Recognition of ribosomal protein uL23 by a helical minibinder

The target was uL23, a protein of the large ribosomal subunit of Lactobacillus acidophilus. Its site centred on an extended stretch near the N-terminus, where nonpolar side chains and exposed backbone lay among charged residues.

Target sequence: MDARDIILRPVITEKSTNLMDDKKYTFDVLLTATKTQVRNAVEEIFDVKVKSVNIMNVRGKDKRVGRYTGKTARRRKAIVALTDDSNDIKIFQENTEDNK

Starting binder, 77 residues: SEYEKILNYIFSEAKEIFLELVEDYREELKDEKILKLNLRMIFYFVAYKPYKEGKYSEEMFKKIIKAGRKLIEEYLQ

Co-folded model of the target and the binder:
């Protein structure tokens, strides 16, 4: 299974942005993804060393389609903490160079 | 040119991912700062994989990332 199939997209919210100061990065992941699959995928895609992975399941929101009321799809989030000696995720390092 | 072909491909892929993101994060994306960061992150995320696979140089990758930031700013205006 390809690493891009495991990591669906990075997640940026006000809360996830605050976690980046602590070397923690948030991703939407496949509903069936394990901690090991997430760790391996993040290390492969971003060339980093992962210290730990915390998984959260996010319930769907209510939505209305005609007379039927249902929920948006459930999501699975992973908060990935990097080791102290790891590179930061390069996406943010490139931004820092440009900002300077 | 090859640069323009790569940039157009990455932009197209990023747009598809962004539309999926909107379905899940509509309320968070109302904040323009959050919207802009998500667009840049998606663009970078799409661009990084071909770069890691060796499809273009580090210098080209940096040009693509800078161009993506500029396009996103223009798109939002």
């Amino acid at each position: 299974m390809d690493a891009r199939d495991i990591i669906l997209r990075p997640v940026i919210t006000e809360k996830s942005t605050n976690l980046m100061d602590d070397k923690k990065y948030t991703f939407d992941v496949l509903l069936t993804a394990t901690k090991t699959q997430v760790r391996n995928a993040v290390e492969e895609i971003f060339d980093v060393k992962v210290k730990s992975v915390n998984i959260m399941n996010v319930r769907g929101k209510d939505k209305r389609v005609g007379r039927y009321t249902g929920k948006t799809a459930r999501r699975r989030k992973a908060i990935v903490a990097l080791t102290d000696d790891s590179n930061d995720i390069k996406i943010f390092q490139e931004n820092t160079e440009d900002n300077k | 040119s090859e640069y323009e072909k790569i940039l157009n491909y990455i932009f197209s892929e990023a747009k598809e991912i962004f539309l999926e993101l909107v379905e899940d994060y509509r309320e968070e994306l109302k904040d323009e700062k959050i919207l802009k960061l998500n667009l840049r992150m998606i663009f970078y995320f799409v661009a990084y994989k071909p770069y890691k696979e060796g499809k273009y140089s580090e210098e080209m990758f940096k040009k693509i990332i800078k161009a993506g930031r500029k396009l996103i700013e223009e798109y939002l205006q």

All structures and outcomes described here were computed, and none was verified in the laboratory. Each round mutated the template, meaning the best binder so far. Residues belong to the binder unless assigned to the target.

Round 1 introduced p.Asn38Tyr/p.Met41Gln in helix 2. Asn38 had hydrogen-bonded to the backbone of target Ile12, and Met41 had lain against target Pro10, Ile12, Ile91 and Phe92. Computed binding went down sharply. No reliable pose emerged, perhaps because a backbone bond and a nonpolar contact were disturbed together.

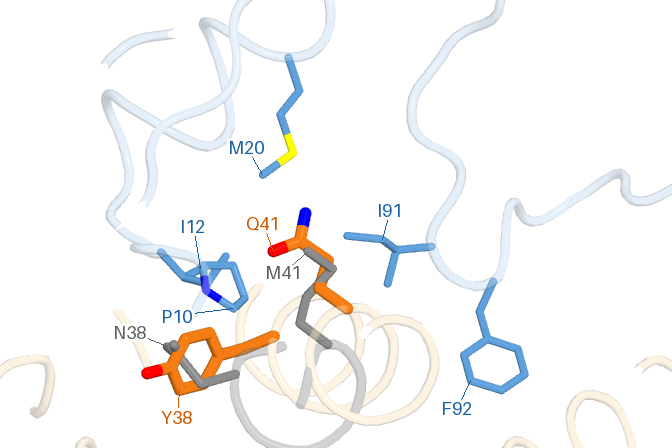
The p.Asn38Tyr/p.Met41Gln sites, with old side chains gray, new ones orange, and target residues including Pro10, Ile12 and Ile91 blue. Throughout, dashed lines are the polar contacts of just the one model drawn; the text goes by what most predictions agree on, which may be fewer bonds.

Round 2 combined p.Glu20Asp/p.Leu21Glu/p.Ile34Tyr/p.Lys66Gln. Leu21 had touched target Arg9, which Glu20 only grazed; Ile34 had met target Thr13, and Lys66 had no steady partner. The predicted loss was large. The binder could not be placed reliably, and no single mutation could be blamed.

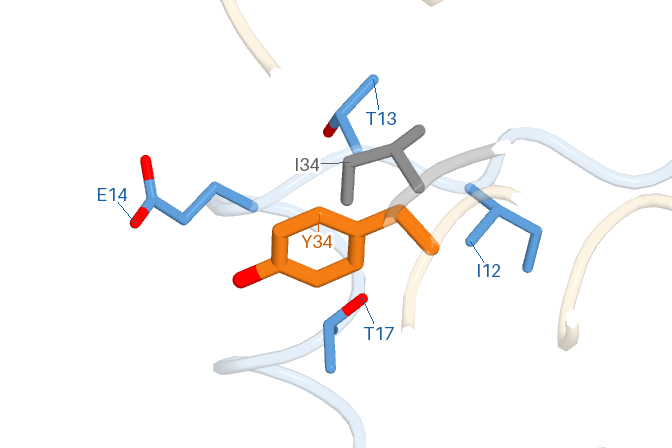
Mutation p.Ile34Tyr beside target Ile12, Thr13 and Glu14.

In round 3, p.Ile34Lys/p.Lys62Glu replaced the isoleucine on target Thr13 and a helix 3 lysine outside the interface. Computed binding fell steeply. The pose became uncertain, plausibly because a charge suited position 34 poorly.

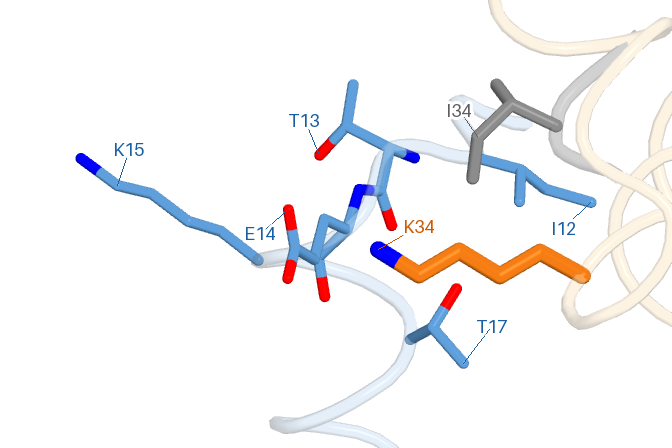
Mutation p.Ile34Lys, overlaid on the template's pose, near target Thr13, Glu14 and Lys15.

Round 4 changed that contact with target Thr13 alone, through p.Ile34Leu. Computed binding went up, and the variant became the template. Leucine kept the contact, while Asp24 gained a backbone hydrogen bond to target Arg75. Branching farther from the backbone may have improved the fit, and leucine also favors helices.

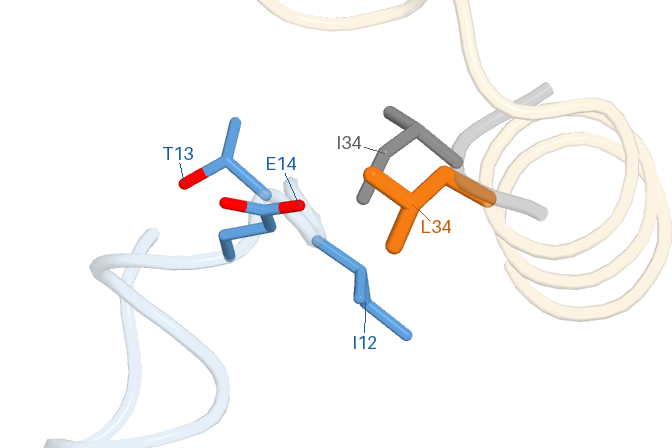
Mutation p.Ile34Leu with target Ile12, Thr13 and Glu14.

Round 5 tested p.Tyr44Phe/p.Phe45Tyr in helix 2. Tyr44 had touched target Ile91 and Glu94, while Phe45 had covered target Ile7 through Pro10, Phe46 and Ile91. A large predicted loss followed. Phe44 retained target Ile91; Tyr45 hydrogen-bonded to the target backbone at Arg4 and Ile7 but shed much nonpolar packing, probably a poor exchange.

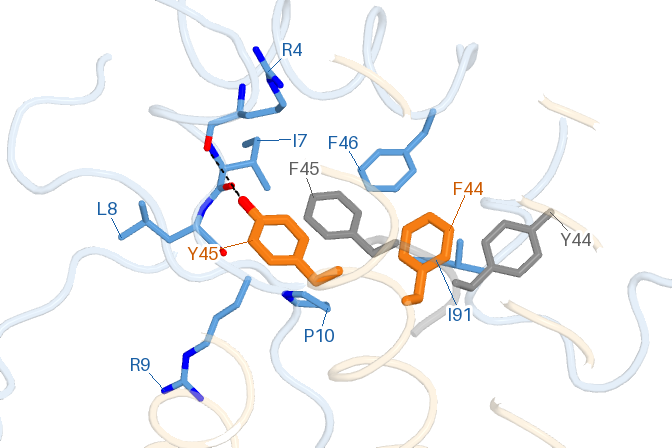
Mutations p.Tyr44Phe/p.Phe45Tyr among target Arg4, Ile7, Pro10 and Ile91.

Round 6 brought p.Leu34Asn/p.Leu37Ser/p.Asn38Phe/p.Lys49Trp. Leu34 had rested on target Thr13, Leu37 and Asn38 on target Ile12, and Lys49 on target Arg4. Computed binding dropped greatly, leaving no dependable pose. Losing two leucines and the asparagine's backbone bond was a likely cause.

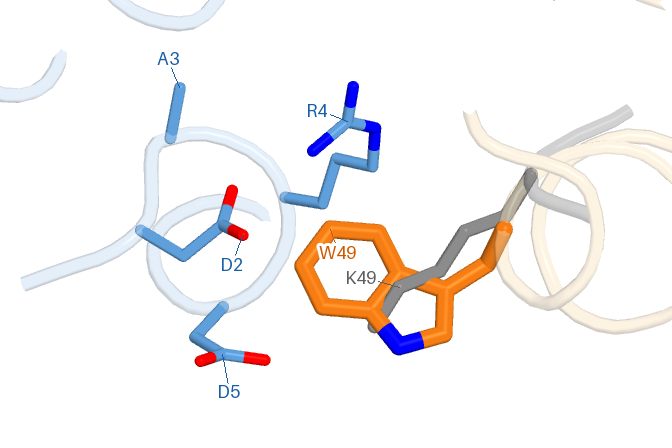
Mutation p.Lys49Trp, overlaid on the template's pose, near target Asp2, Arg4 and Asp5.

In round 7, p.Leu34His replaced the leucine on target Thr13. Computed binding went down. Histidine reached target Ile12, Thr13 and Glu14, while Lys52 lost its salt bridge to target Asp47. Wider contact apparently did not compensate for a more polar side chain.

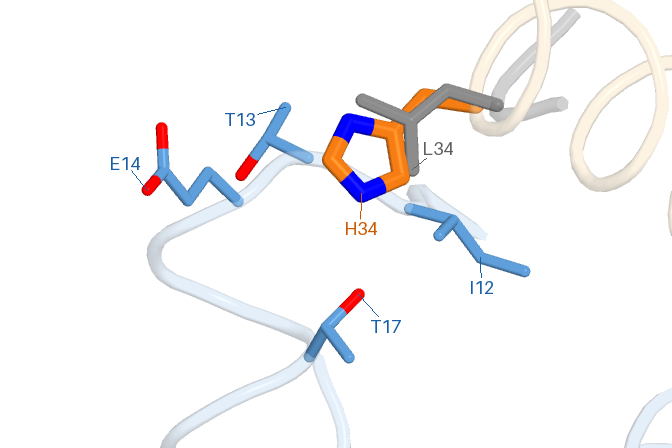
Mutation p.Leu34His beside target Ile12, Thr13 and Glu14.

Round 8 paired p.Leu29Tyr/p.Leu34Val. Loop residue Leu29 had brushed target Ile12 and Thr13, and Leu34 had packed against the latter. The result was a large predicted loss without a trustworthy pose. The ring may have crowded the loop, or valine may have been too short.

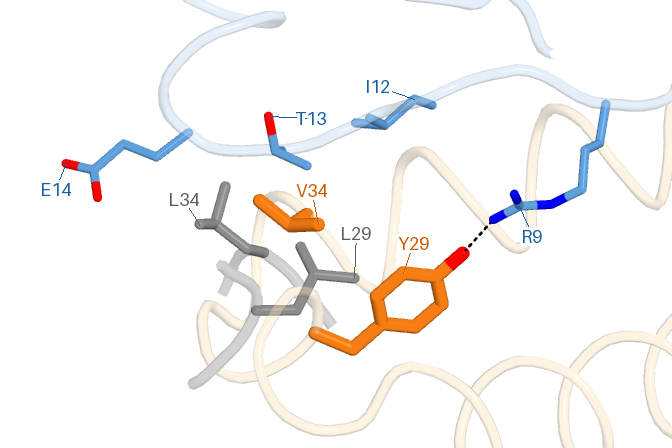
Mutations p.Leu29Tyr/p.Leu34Val near target Ile12 and Thr13.

Round 9 introduced p.Tyr25Lys/p.Met41Tyr. In helix 1, Tyr25 had touched target Val11, Thr13 and Arg75 and hydrogen-bonded to target Asp28; Met41 had occupied the patch around target Pro10. Computed binding went far down. The pose shifted, Tyr41 reached target Phe27 and Phe46, and Asp24 lost its salt bridge to target Arg9. Lys25 sat near target Arg75, suggesting that repulsion compounded the loss of the ring.

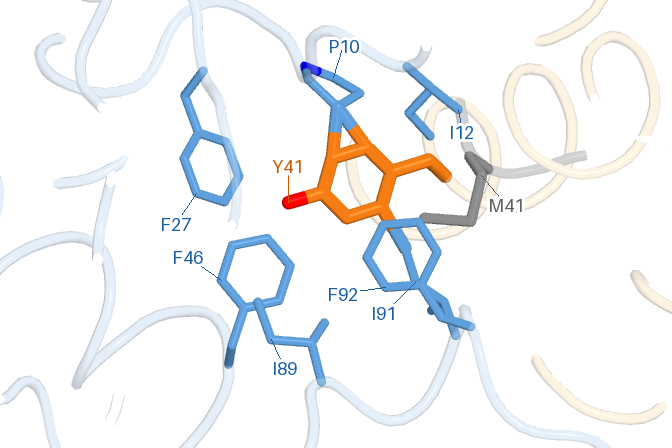
Mutation p.Met41Tyr among target Pro10, Phe27, Phe46 and Phe92.

In round 10, p.Glu23Tyr/p.Met41Ala replaced a glutamate without steady contacts and the methionine spanning target Pro10, Ile12, Ile91, Phe92 and Asn95. A predicted gain made this the template. Tyr23 met target Lys63, and Ala41 kept only target Pro10, but Ile42 now touched that proline and Leu37 reached target Asn95. Alanine may have let the helix settle closer, although neither mutation was tested alone.

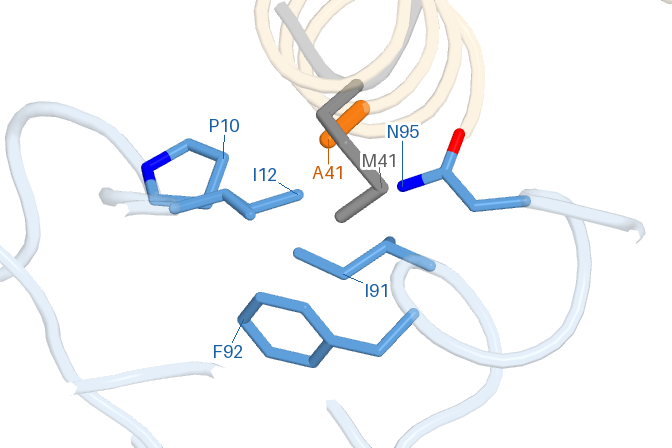
Mutation p.Met41Ala with target Pro10, Ile12, Ile91 and Asn95.

Round 11 applied p.Tyr48Ile/p.Glu53Arg in helix 2. Tyr48 had contacted target Ile45 and Phe46, and Glu53 had paired with target Arg4. Computed binding rose, and both mutations were kept. Ile48 retained target Ile45, while Arg53 formed salt bridges with target Asp2 and Asp5, which possibly outweighed repulsion from target Arg4.

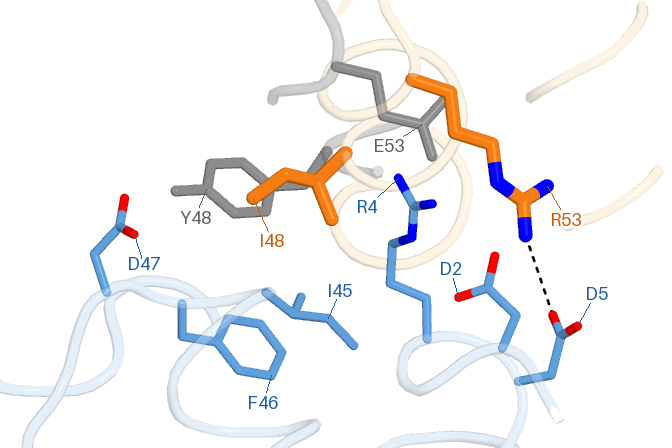
Mutations p.Tyr48Ile/p.Glu53Arg near target Asp2, Arg4, Asp5 and Ile45.

Round 12 combined p.Asp24Asn/p.Leu34Glu/p.Arg53Met/p.Arg69Pro. Asp24 had paired with target Arg9, and Arg53 with target Asp2 and Asp5; Leu34 had touched target Thr13, and Arg69 had skimmed target Asn95 and Thr96. The predicted loss was large. Those salt bridges and the packing around target Thr13 disappeared, although Glu20 took up target Arg9. Proline may also have strained helix 3.

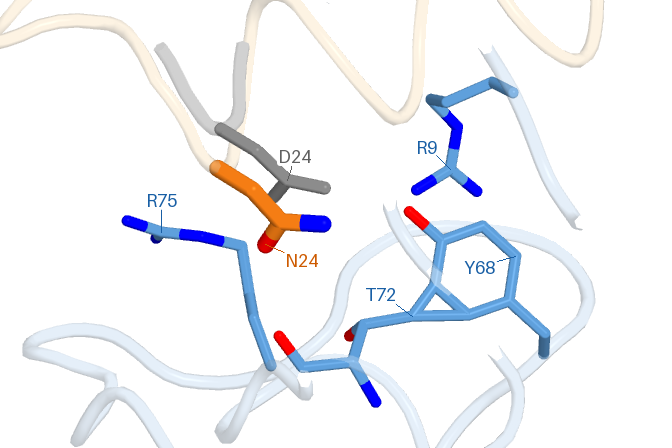
Mutation p.Asp24Asn beside target Arg9 and Arg75.

In round 13, p.Ala41Val/p.Arg53Tyr altered the alanine on target Pro10 and Ile91 and the arginine bridging target Asp2 and Asp5. Computed binding declined. Val41 added target Ile12 and Phe92, and Tyr53 hydrogen-bonded to target Glu44, but Ile48 left target Ile45. Extra bulk or the missing salt bridges could have been responsible.

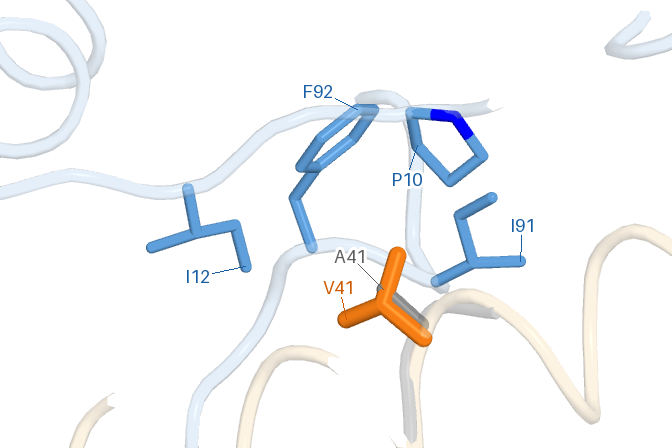
Mutation p.Ala41Val among target Pro10, Ile12, Ile91 and Phe92.

Round 14 made p.Lys63Arg at a helix 3 position with no lasting target contact. Computed binding stayed about level, and the template stood. Arginine likewise found no partner, consistent with a conservative change outside the interface.

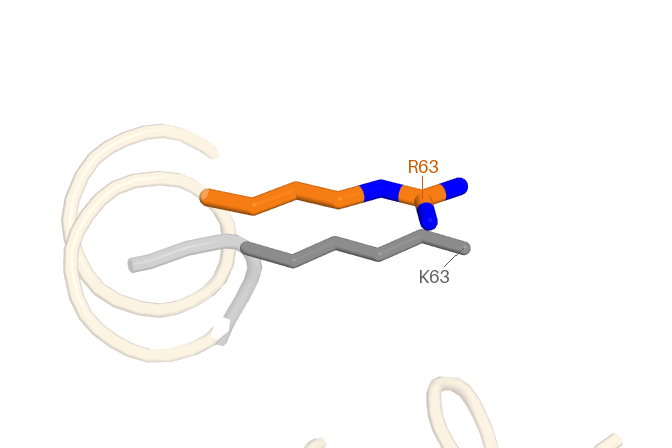
Binder mutation p.Lys63Arg, with no target residue near enough to draw.

Round 15 introduced p.Leu29Ile/p.Lys33Arg/p.Lys36Arg/p.Tyr44Ala. Leu29 had touched target Thr13, Lys33 had grazed target Glu94, Lys36 had lacked a partner, and Tyr44 had lain on target Ile91. There was a predicted gain, and all four entered the template. Ile29 and Ala44 preserved their contacts, Arg36 stayed free, and Arg33 formed a salt bridge with target Glu94. That bridge may have helped, but its share was not isolated.

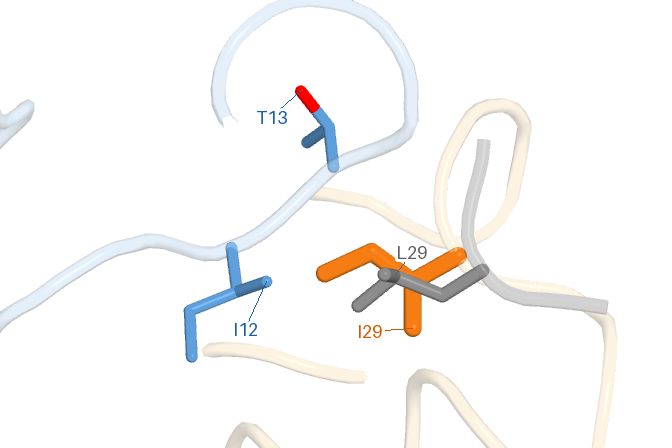
Mutation p.Leu29Ile beside target Ile12 and Thr13.

Round 16 tested p.Leu21Glu/p.Ile42Val. Leu21 had packed against target Arg9 and Val11, and Ile42 against target Pro10. Computed binding went down. Val42 kept its contact, while Glu21 gave up target Val11 and hydrogen-bonded to the backbone of target Ile12. Partly burying a carboxylate probably cost more than that bond returned.

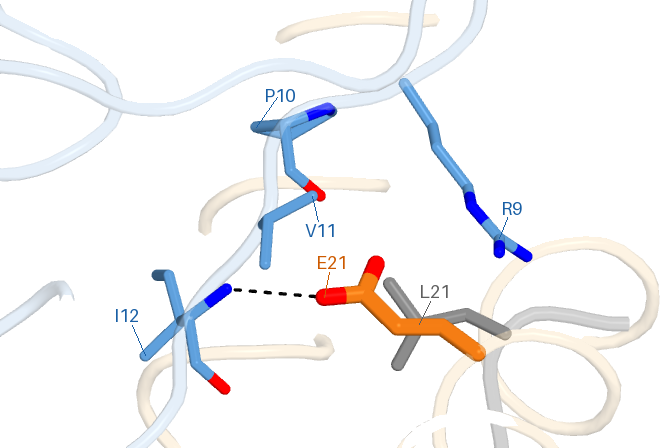
Mutation p.Leu21Glu with target Arg9, Val11 and Ile12.

Round 17 brought p.Tyr23Leu/p.Arg26Gly/p.Glu27Asp/p.Asp31Ser, mostly in the loop after helix 1. Tyr23 had grazed target Thr72, and Glu27 had no steady partner; Arg26 and Asp31 had faced like charges at target Lys63 and Glu14, respectively. Computed binding scarcely moved, so the template remained. Both like-charge pairings vanished, a relief perhaps offset by lost packing or a looser loop.

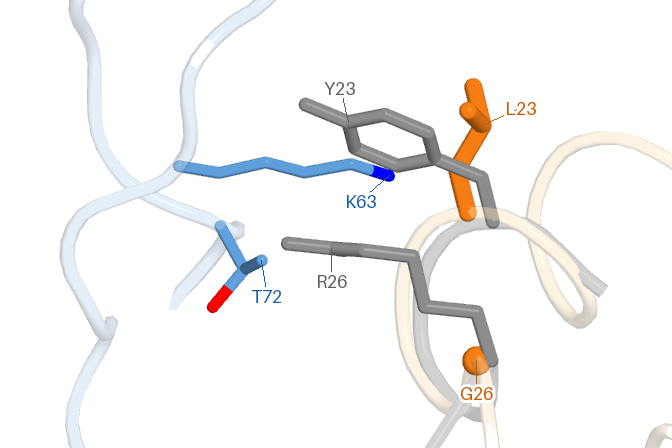
Mutations p.Tyr23Leu/p.Arg26Gly near target Lys63 and Thr72.

In round 18, p.Ala41Leu/p.Phe45Gln changed the alanine on target Pro10 and the ring covering target Ile7 through Pro10 and Phe46. A large predicted loss resulted. Leu41 spread to target Ile12, Ile91, Phe92 and Asn95, Gln45 bonded to the backbone of target Ile7, and Arg33 lost its salt bridge. As in round 5, a polar bond seemed a poor substitute for the phenylalanine's packing.

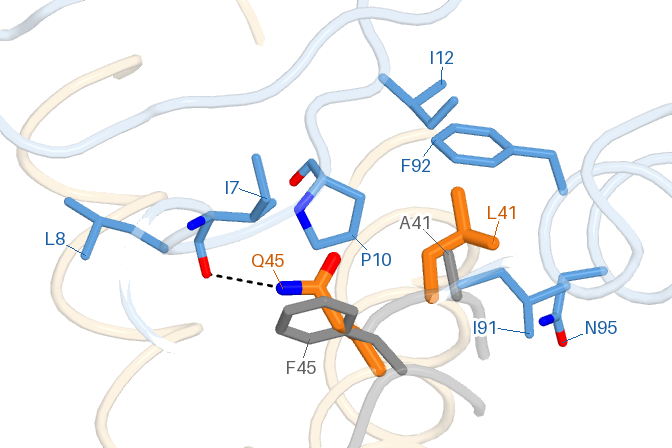
Mutations p.Ala41Leu/p.Phe45Gln among target Ile7, Pro10, Ile12 and Ile91.

Round 19 paired p.Lys49Arg/p.Ile65Leu. Lys49 had hydrogen-bonded to the backbone of target Arg4, while Ile65 lay outside the interface. Computed binding was essentially unchanged, and neither mutation was kept. Leu65 found no partner, and Arg49 switched to a salt bridge with target Asp5, apparently an even trade.

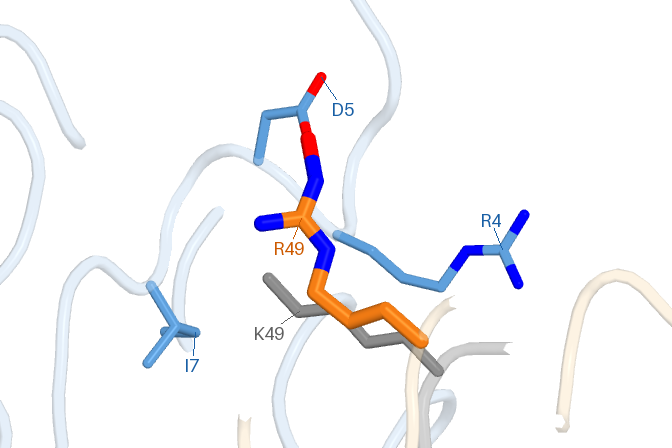
Mutation p.Lys49Arg beside target Arg4, Asp5 and Ile7.

The best design was the template from round 15, carrying p.Glu23Tyr/p.Leu29Ile/p.Lys33Arg/p.Ile34Leu/p.Lys36Arg/p.Met41Ala/p.Tyr44Ala/p.Tyr48Ile/p.Glu53Arg. It showed a large predicted gain over the start, with a confidently modelled interface.

Final binder: SEYEKILNYIFSEAKEIFLELVYDYREEIKDERLLRLNLRAIFAFVAIKPYKRGKYSEEMFKKIIKAGRKLIEEYLQ

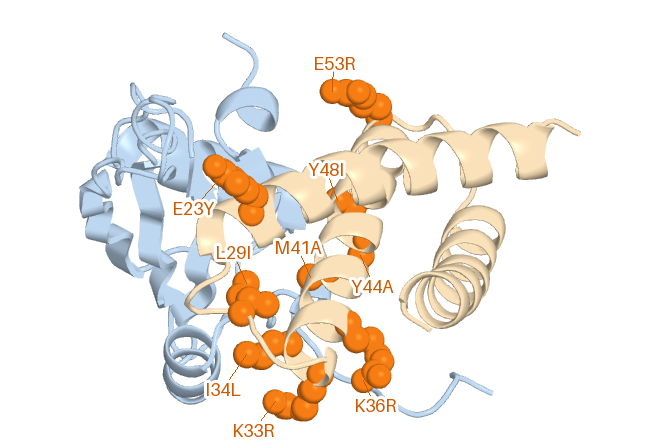
The final complex, with the target pale blue, the binder pale orange and side chains that differ from the start as orange spheres.

Overall, the predictions favored nonpolar cover for target Ile7 through Thr13, supplied by Phe45, Leu21, Leu37 and Leu34, the last supported by single mutations. They favored keeping the polar anchors: Asn38 on the backbone of target Ile12, Tyr25 on target Asp28, and Asp24 on target Arg9. The preferred designs also had a small alanine at position 41 and arginines at 33 and 53 facing target carboxylates, although this evidence, like that for the anchors, came from combined mutations. The predictions disfavored variants with polar or charged residues at 21, 34 or 45, or with renewed bulk at 41, even when these added contacts or hydrogen bonds.